# Design review: a nanobody against a Paenibacillus glutamate ligase domain

The starting design is a 125-residue nanobody that sits across a helix, a strand and neighbouring loops of its target, a glutamate ligase domain-containing protein from Paenibacillus.

Target sequence: MTGYNDKHLVIGDMLELGDHEEEFHRVIGKNLDPDKINYIYTFGDLSYHIASEAIKRYPTGAVKTFKDKMGLANALNQAIKKNDVILLKASRGIQIDSIIPFLMK

Starting nanobody: QVQLVESGGGSVQAGGSLRLSCAASGTISDIFLMGWFRQAPGKEREGVAALIIPDGTTYYADSVKGRFTVSLDNAKNTVYLQMNSLKPEDTALYYCAAIKYGEAVTLFNPNYDYWGQGTQVTVSA

The predicted pose of the binder on its target:
């Protein structure tokens, strides 16, 4: 049990992947490790496939899906504790970083 | 709030078929996942099938794969469980359950946010 920091991955759609978009997102989910990334928050129409795979290994309560940015920001504000880390990943067009102003504590 | 109402339970002989329905009402546009659970007397509630609403992807417990099919009728806001080749071991109270976007997601863990009251399925030898 190293560190007191939980790591929260906020992951949105990865766009422009052609015919293999769904499988790409599923592969991401299959490779997520709850010992390295403790909480998963997906945003978008493709990224929920990450959640569908991650829930096979993640404990109950650790994975959530979203389709609106305000709901996502609210959930993060309620879950994040002192010294936690937030990782944001998505294609540029998703503008997942637009939630950052709403994460003020 | 989401309300879930199951129907279609009954008695059938082994080898028979039944179709359960789960009608959803209320704030249903926010539902991400629908699941079917069952509970036999003296046993814990167990997950049977799940359906991801946005794309219809389905998941099944090993004990029912190839025999049960879950499907969605968007026009009626209704999820179905088609149960074929029924066995006495399938006898249970069957529940429909739902998870909304923003809530913790699981497939077969009974930690779902919304539940119906259940419908009884009895399979005689």
């Amino acid at each position: 049990m190293t560190g007191y920091n939980d790591k929260h991955l906020v992951i949105g759609d990865m766009l422009e992947l052609g015919d293999h978009e769904e499988e790409f997102h599923r592969v991401i989910g299959k490779n997520l490790d709850p010992d390295k990334i403790n909480y998963i928050y997906t945003f978008g129409d493709l990224s929920y496939h990450i959640a569908s795979e991650a829930i096979k290994r993640y404990p109950t309560g650790a994975v959530k899906t979203f389709k609106d940015k305000m709901g996502l920001a609210n959930a993060l504000n309620q879950a994040i504790k002192k010294n936690d880390v937030i990782l944001l990943k998505a294609s540029r067009g998703i503008q997942i970083d637009s939630i950052i102003p709403f994460l003020m504590k | 709030q989401v309300q879930l109402v199951e129907s279609g339970g009954g008695s059938v002989q082994a080898g028979g078929s039944l179709r359960l329905s789960c009608a959803a009402s209320g704030t249903i546009s926010d539902i991400f996942l629908m699941g079917w659970f069952r509970q036999a007397p003296g046993k814990e509630r167990e997950g049977v099938a799940a359906l991801i609403i946005p794309d219809g992807t389905t998941y099944y417990a090993d004990s029912v794969k190839g025999r049960f099919t879950v499907s969605l009728d968007n026009a009626k806001n209704t999820v179905y469980l088609q149960m074929n080749s029924l066995k006495p071991e399938d006898t249970a109270l069957y529940y429909c359950a739902a998870i909304k976007y923003g809530e913790a997601v699981t497939l077969f863990n009974p930690n779902y946010d919304y539940w119906g009251q259940g419908t009884q399925v009895t399979v005689s030898a």

Numbering runs sequentially along each chain, with no antibody scheme. The binder's CDR2 lies against the helix carrying target Y48 to K56, while CDR3 pairs backbone to backbone with the strand at target V63 and T65. From CDR1, binder F32 touches both elements. All structures and outcomes are computed, not measured, by comparing modelled interfaces. Each candidate is built on, and judged against, the best design so far, called the reference.

## 1. F32Y and N109D

Predicted binding after F32Y and N109D is much weaker. Binder Y32 still meets target Y48 and T65, and D109 in CDR3 keeps the hydrogen bond to target T60. Binder D30 even gains a salt bridge to target K67. The contacts do not explain the loss.

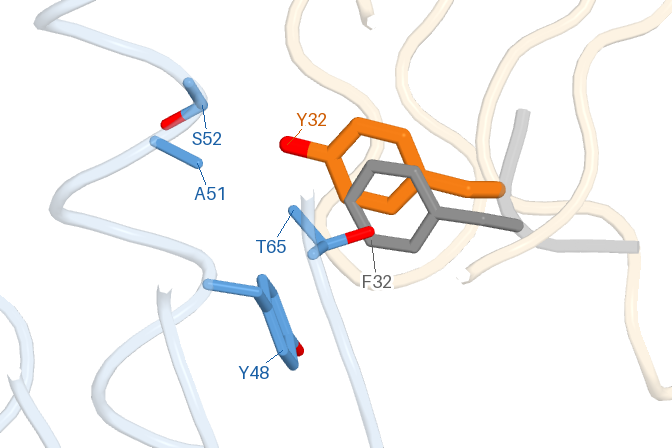
F32Y near target Y48, A51, S52 and T65, with the old side chain gray, the new one orange and target residues blue. These views use one predicted model apiece and draw its polar contacts as dashes; only those that persist from model to model count as bonds in the text.

## 2. I52Y and Y101H

I52Y with Y101H is expected to weaken binding sharply, and no reliable pose emerges. In the reference, binder I52 rests against target Y48, and Y101 covers target T65, F66 and K67. A bulky ring at the first site or a smaller, more polar one at the second could spoil the fit.

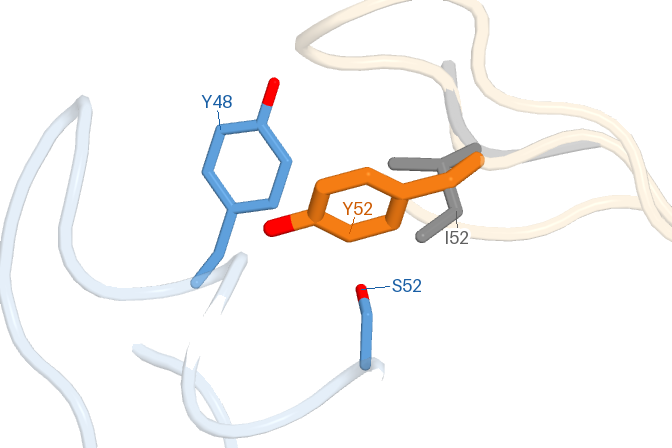
I52Y laid onto the reference pose, near target Y48 and S52.

## 3. N111S

Introducing N111S raises the binder's predicted affinity. This CDR3 position only grazes target T60 with either side chain, so the contacts offer no explanation; an effect on loop shape is possible. This candidate becomes the reference.

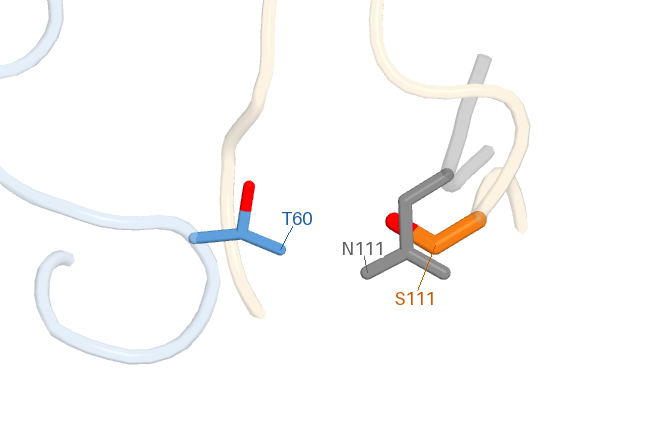
N111S beside target T60.

## 4. P54I and A104N

Following P54I and A104N, the binder is predicted to hold the target far less tightly. Binder I54 keeps the contact with target Y48, while N104 stays against target G61 and adds a hydrogen bond to K64. Binder T57 loses its hydrogen bond to target R26, but neither mutation can be singled out as the cause.

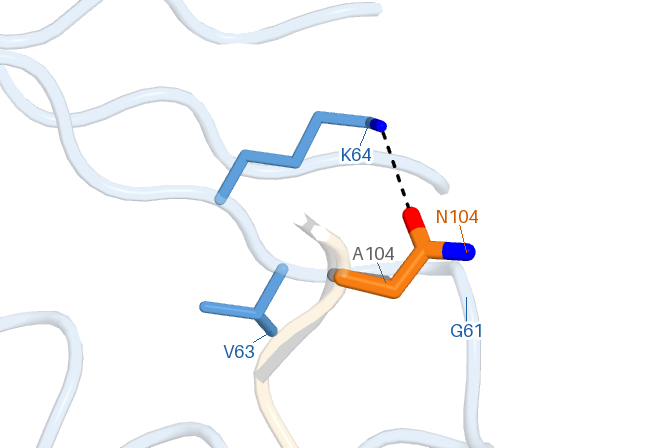
A104N near target G61, V63 and K64.

## 5. Y101F

Computed binding falls after Y101F. Without its hydroxyl, the ring keeps target T65 and K67 but trades F66 for Y48, and binder I52 and D55 lose their packing against that same Y48. The hydroxyl may help keep the ring over the strand, although it makes no evident hydrogen bond.

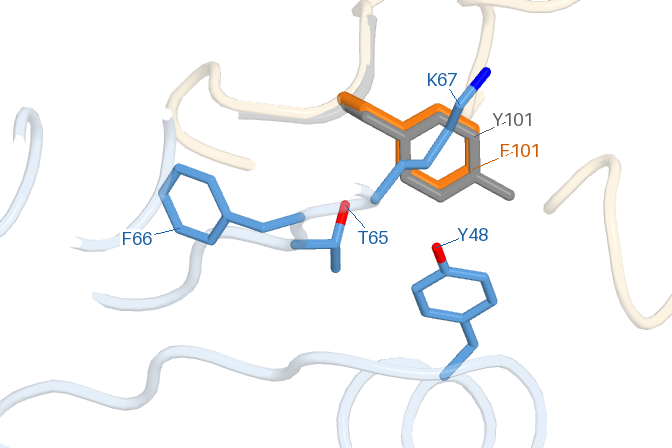
Y101F among target Y48, T65, F66 and K67.

## 6. F32Y

F32Y alone is expected to weaken binding greatly, leaving no dependable pose. The space binder F32 fills between target Y48 and T65 seems unable to take an added hydroxyl. This mutation could by itself account for the loss in candidate 1.

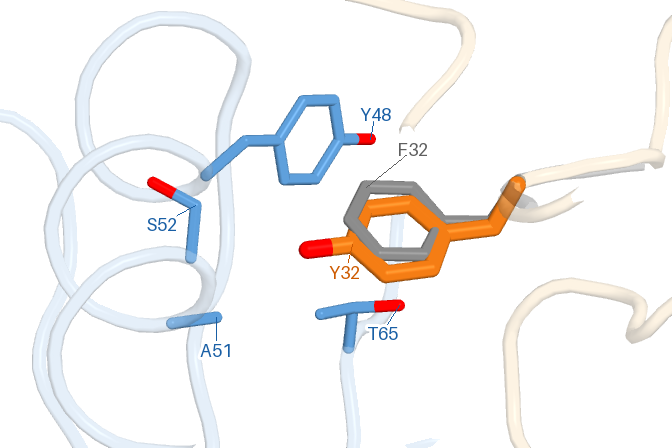
F32Y beside target Y48, A51, S52 and T65.

## 7. I28T and P54K

Introducing I28T and P54K increases predicted affinity. Binder position 28 has no lasting target contact before or after. K54 keeps the proline's contact with target Y48 and reaches D45 to form a salt bridge, while binder D55 leaves target H49 and gains a hydrogen bond to Y48. The charge pairing is a plausible cause, though it is not isolated. Both mutations enter the reference.

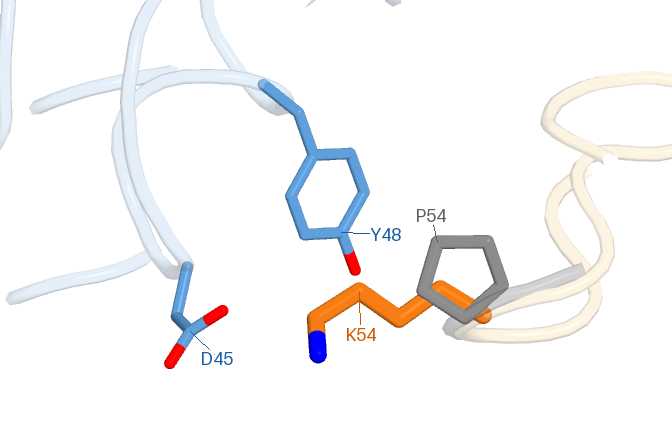
P54K near target D45 and Y48.

## 8. D55E and Y59F

With D55E and Y59F, the binder should, by prediction, bind far less tightly, and its placement becomes uncertain. In the reference, binder D55 forms a salt bridge with target R26 and a hydrogen bond with Y48, despite the like charge of nearby E22. Binder Y59 hydrogen-bonds to the target S52 backbone. A longer acid may misalign the first set of contacts, and phenylalanine has no hydroxyl for the second.

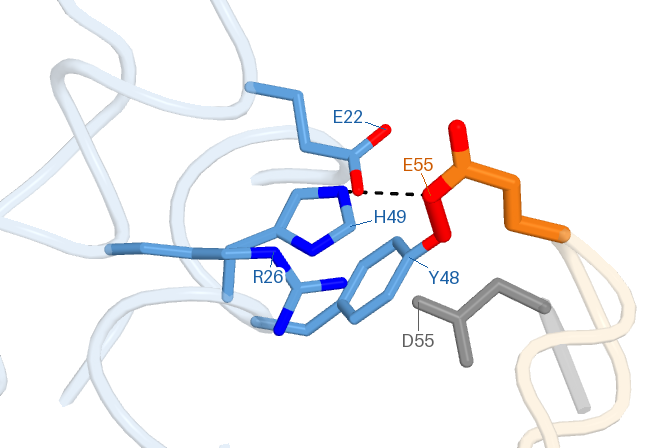
D55E among target E22, R26, Y48 and H49.

## 9. F32L and I52P

Modelled binding after F32L and I52P is greatly reduced, with no trustworthy pose. Binder F32 and I52 both lean on target Y48, and I52 also touches target S52. Shrinking both may leave Y48 poorly covered, and proline could also distort CDR2.

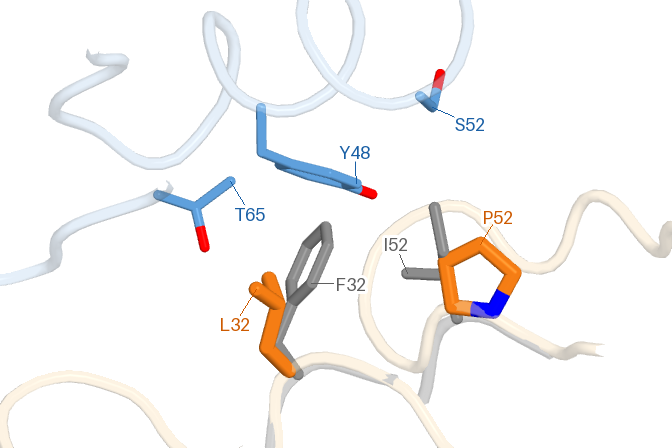
F32L and I52P laid onto the reference pose, near target Y48, S52 and T65.

## 10. F32L

F32L alone is expected to weaken binding severely, again without a settled pose. Leucine is hydrophobic but lacks the flat ring that spans target Y48 and T65. Together with the tyrosine result, this suggests a site that selects closely for phenylalanine's shape.

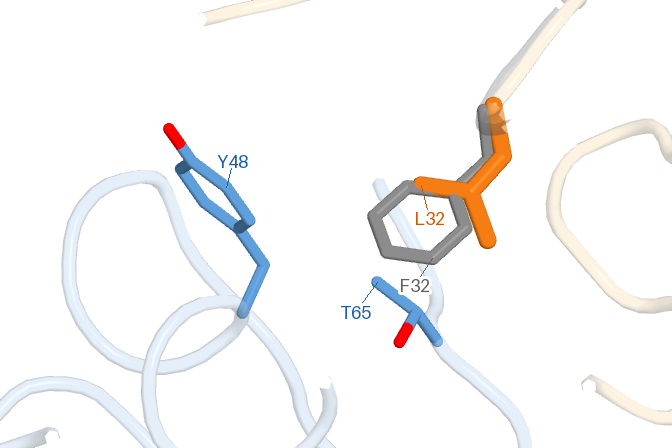
F32L beside target Y48 and T65.

## 11. A104P and V105L

Introducing A104P and V105L raises predicted affinity. Both CDR3 residues keep their earlier contacts and now also touch target K64. Binder L105 adds a backbone hydrogen bond to target G61 alongside the one to V63. Proline may stiffen the loop while leucine better fills the space by target I55 and V63. The pair is carried into the reference.

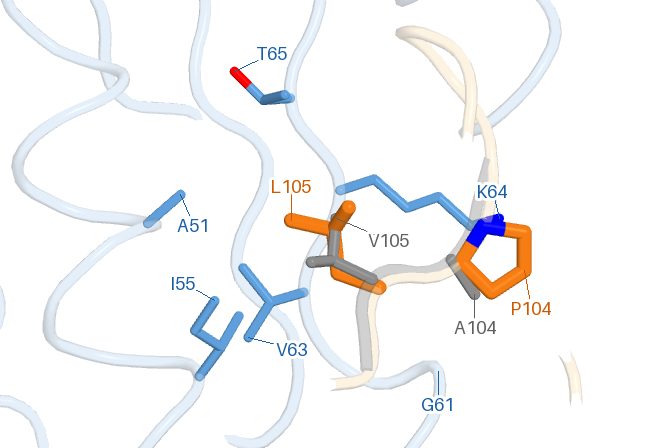
V105L and A104P near target A51, I55, G61, V63, K64 and T65.

## 12. Y59N and G102I

Following Y59N and G102I, predicted binding is far looser and the pose is unresolved. Asparagine may be too short to replace binder Y59 against target S52 and K56. Binder G102 makes a backbone hydrogen bond with target T65, where a branched side chain could obstruct the close approach. Either could be responsible.

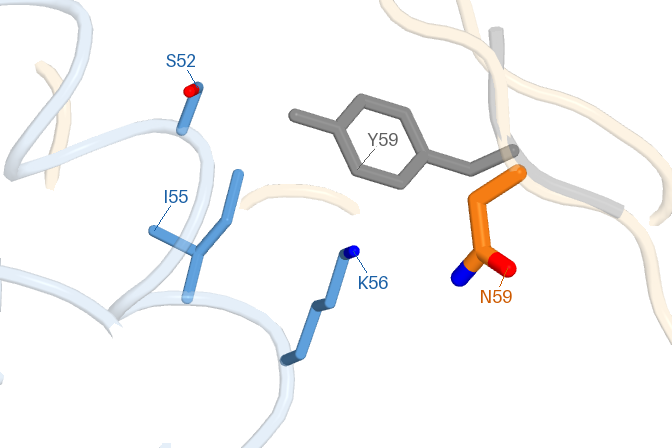
Y59N laid onto the reference pose, near target S52, I55 and K56.

## 13. L107P and F108L

Computed binding after L107P and F108L drops steeply. Binder P107 keeps target I55 but loses K56, while position 108 stays out of steady contact. Binder L105 and T106 lose their hydrogen bonds to target G61 and T60, although N109 gains one to T60. Either mutation may have reshaped CDR3.

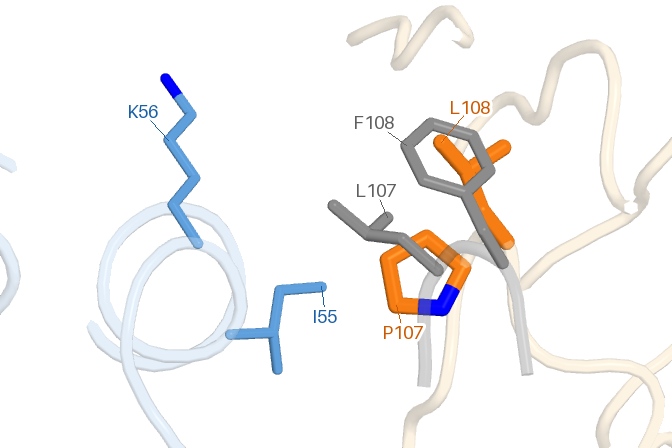
L107P and F108L near target I55 and K56.

## 14. S29P and L107Y

S29P with L107Y is expected to leave binding about unchanged. Binder P29 retains the backbone hydrogen bond to target K67. Y107 keeps target I55 and K56 and hydrogen-bonds to the S52 backbone, but binder Y59 loses its own bond there, so gains and losses may cancel. The reference stays as it is.

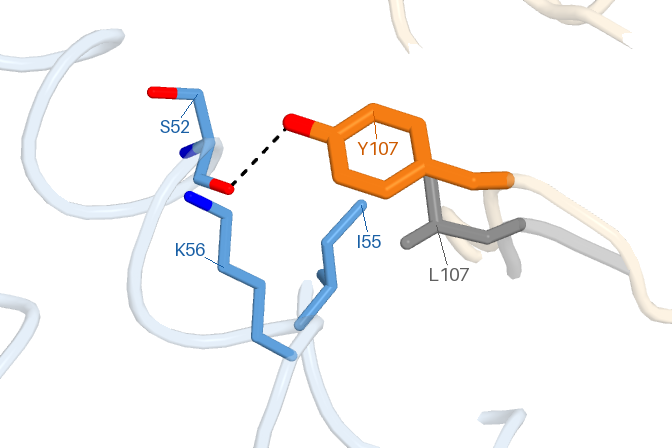
L107Y near target S52, I55 and K56.

## 15. L105R and N109D

Introducing L105R and N109D lowers predicted affinity drastically, and the pose shifts. Binder R105 gives up the packing against target I55, V63 and K64 and the backbone pairing, bonding instead with target Y48 and S52. Binder D109 loses target T60. A charged side chain probably suits the I55 and V63 patch poorly, though that effect is not isolated.

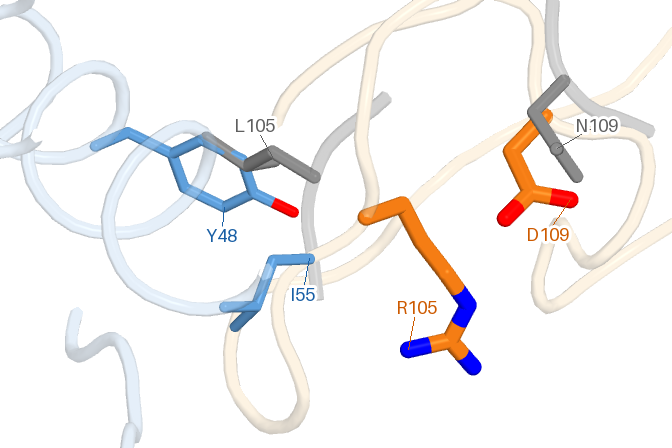
L105R and N109D near target Y48 and I55, with the old binder laid onto the new pose.

## 16. D55P and L107I

After D55P and L107I, the binder is predicted to bind much less tightly. Binder P55 still touches target Y48 but cannot hydrogen-bond to it or form the salt bridge with R26. Binder I107 loses target K56, and T57 loses its bond to target R26. Both sites give up contacts, so both may contribute.

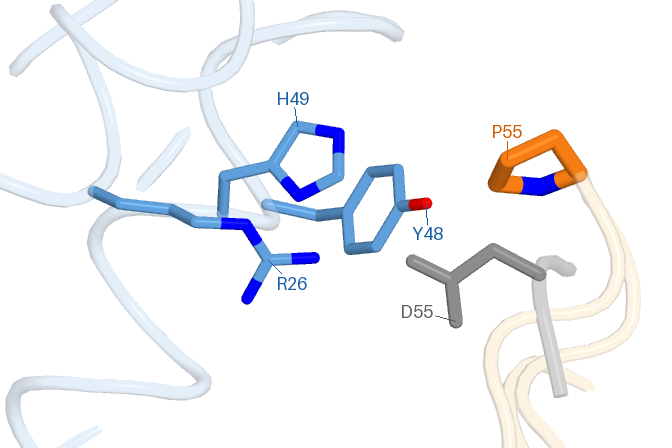
D55P near target R26, Y48 and H49.

## 17. K54I and Y59W

Predicted binding after K54I and Y59W is reduced. Binder I54 keeps target Y48 but forfeits the D45 salt bridge. W59 lies against target S52, without the tyrosine's hydrogen bond or its K56 contact. Binder D55 and T57 also lose their bonds to target R26, so added hydrophobic surface appears not to replace this polar network.

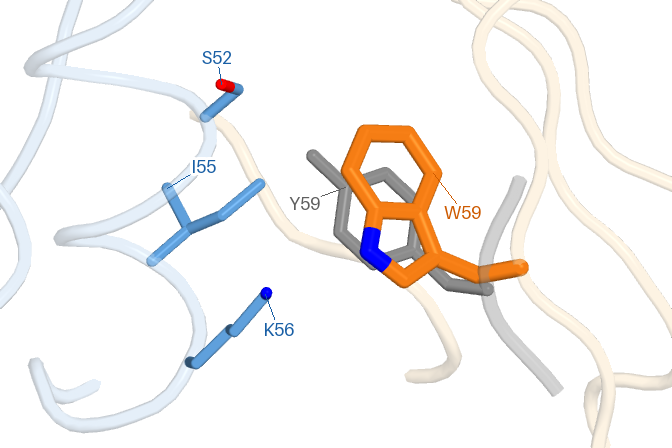
Y59W near target S52, I55 and K56.

## What this target wants from a binder

The best design is candidate 11, which carries I28T, P54K, A104P, V105L and N111S. Its modelled interface is confident, and its predicted binding is far better than the start's.

Final nanobody: QVQLVESGGGSVQAGGSLRLSCAASGTTSDIFLMGWFRQAPGKEREGVAALIIKDGTTYYADSVKGRFTVSLDNAKNTVYLQMNSLKPEDTALYYCAAIKYGEPLTLFNPSYDYWGQGTQVTVSA

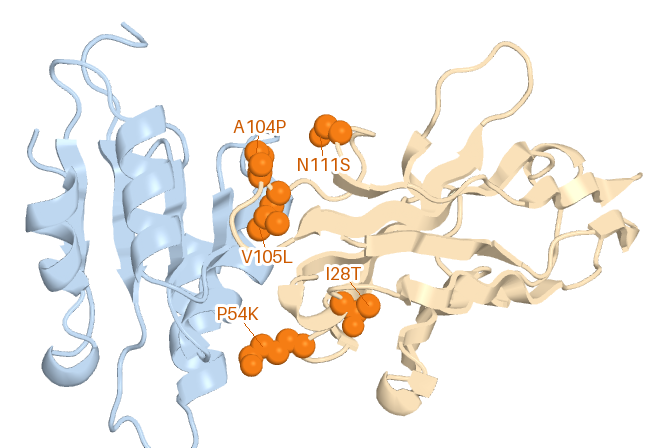
The final complex, with the target pale blue, the binder pale orange and side chains that differ from the start as orange spheres.

The predictions favor phenylalanine at binder position 32, against target Y48 and T65, and tyrosine at 101, over target T65, F66 and K67. Single mutations support both choices, as well as serine over asparagine at 111.

The remaining preferences are inferred from paired mutations. Along the helix, the predictions favor a compact hydrophobic residue at binder 52, lysine at 54 for target D45, aspartate at 55 for target R26 and Y48, and tyrosine at 59 for target S52 and K56. In CDR3 they favor glycine at 102, proline at 104 and leucine at 105, preserving backbone pairing with target G61, V63 and T65. Binder 107 does best reaching both target I55 and K56, as leucine and tyrosine do.

The predictions argue against even conservative changes to binder F32, charge at binder 105, and mutations that break the polar contacts of CDR2. An added hydrogen bond or salt bridge does not by itself signal a better design.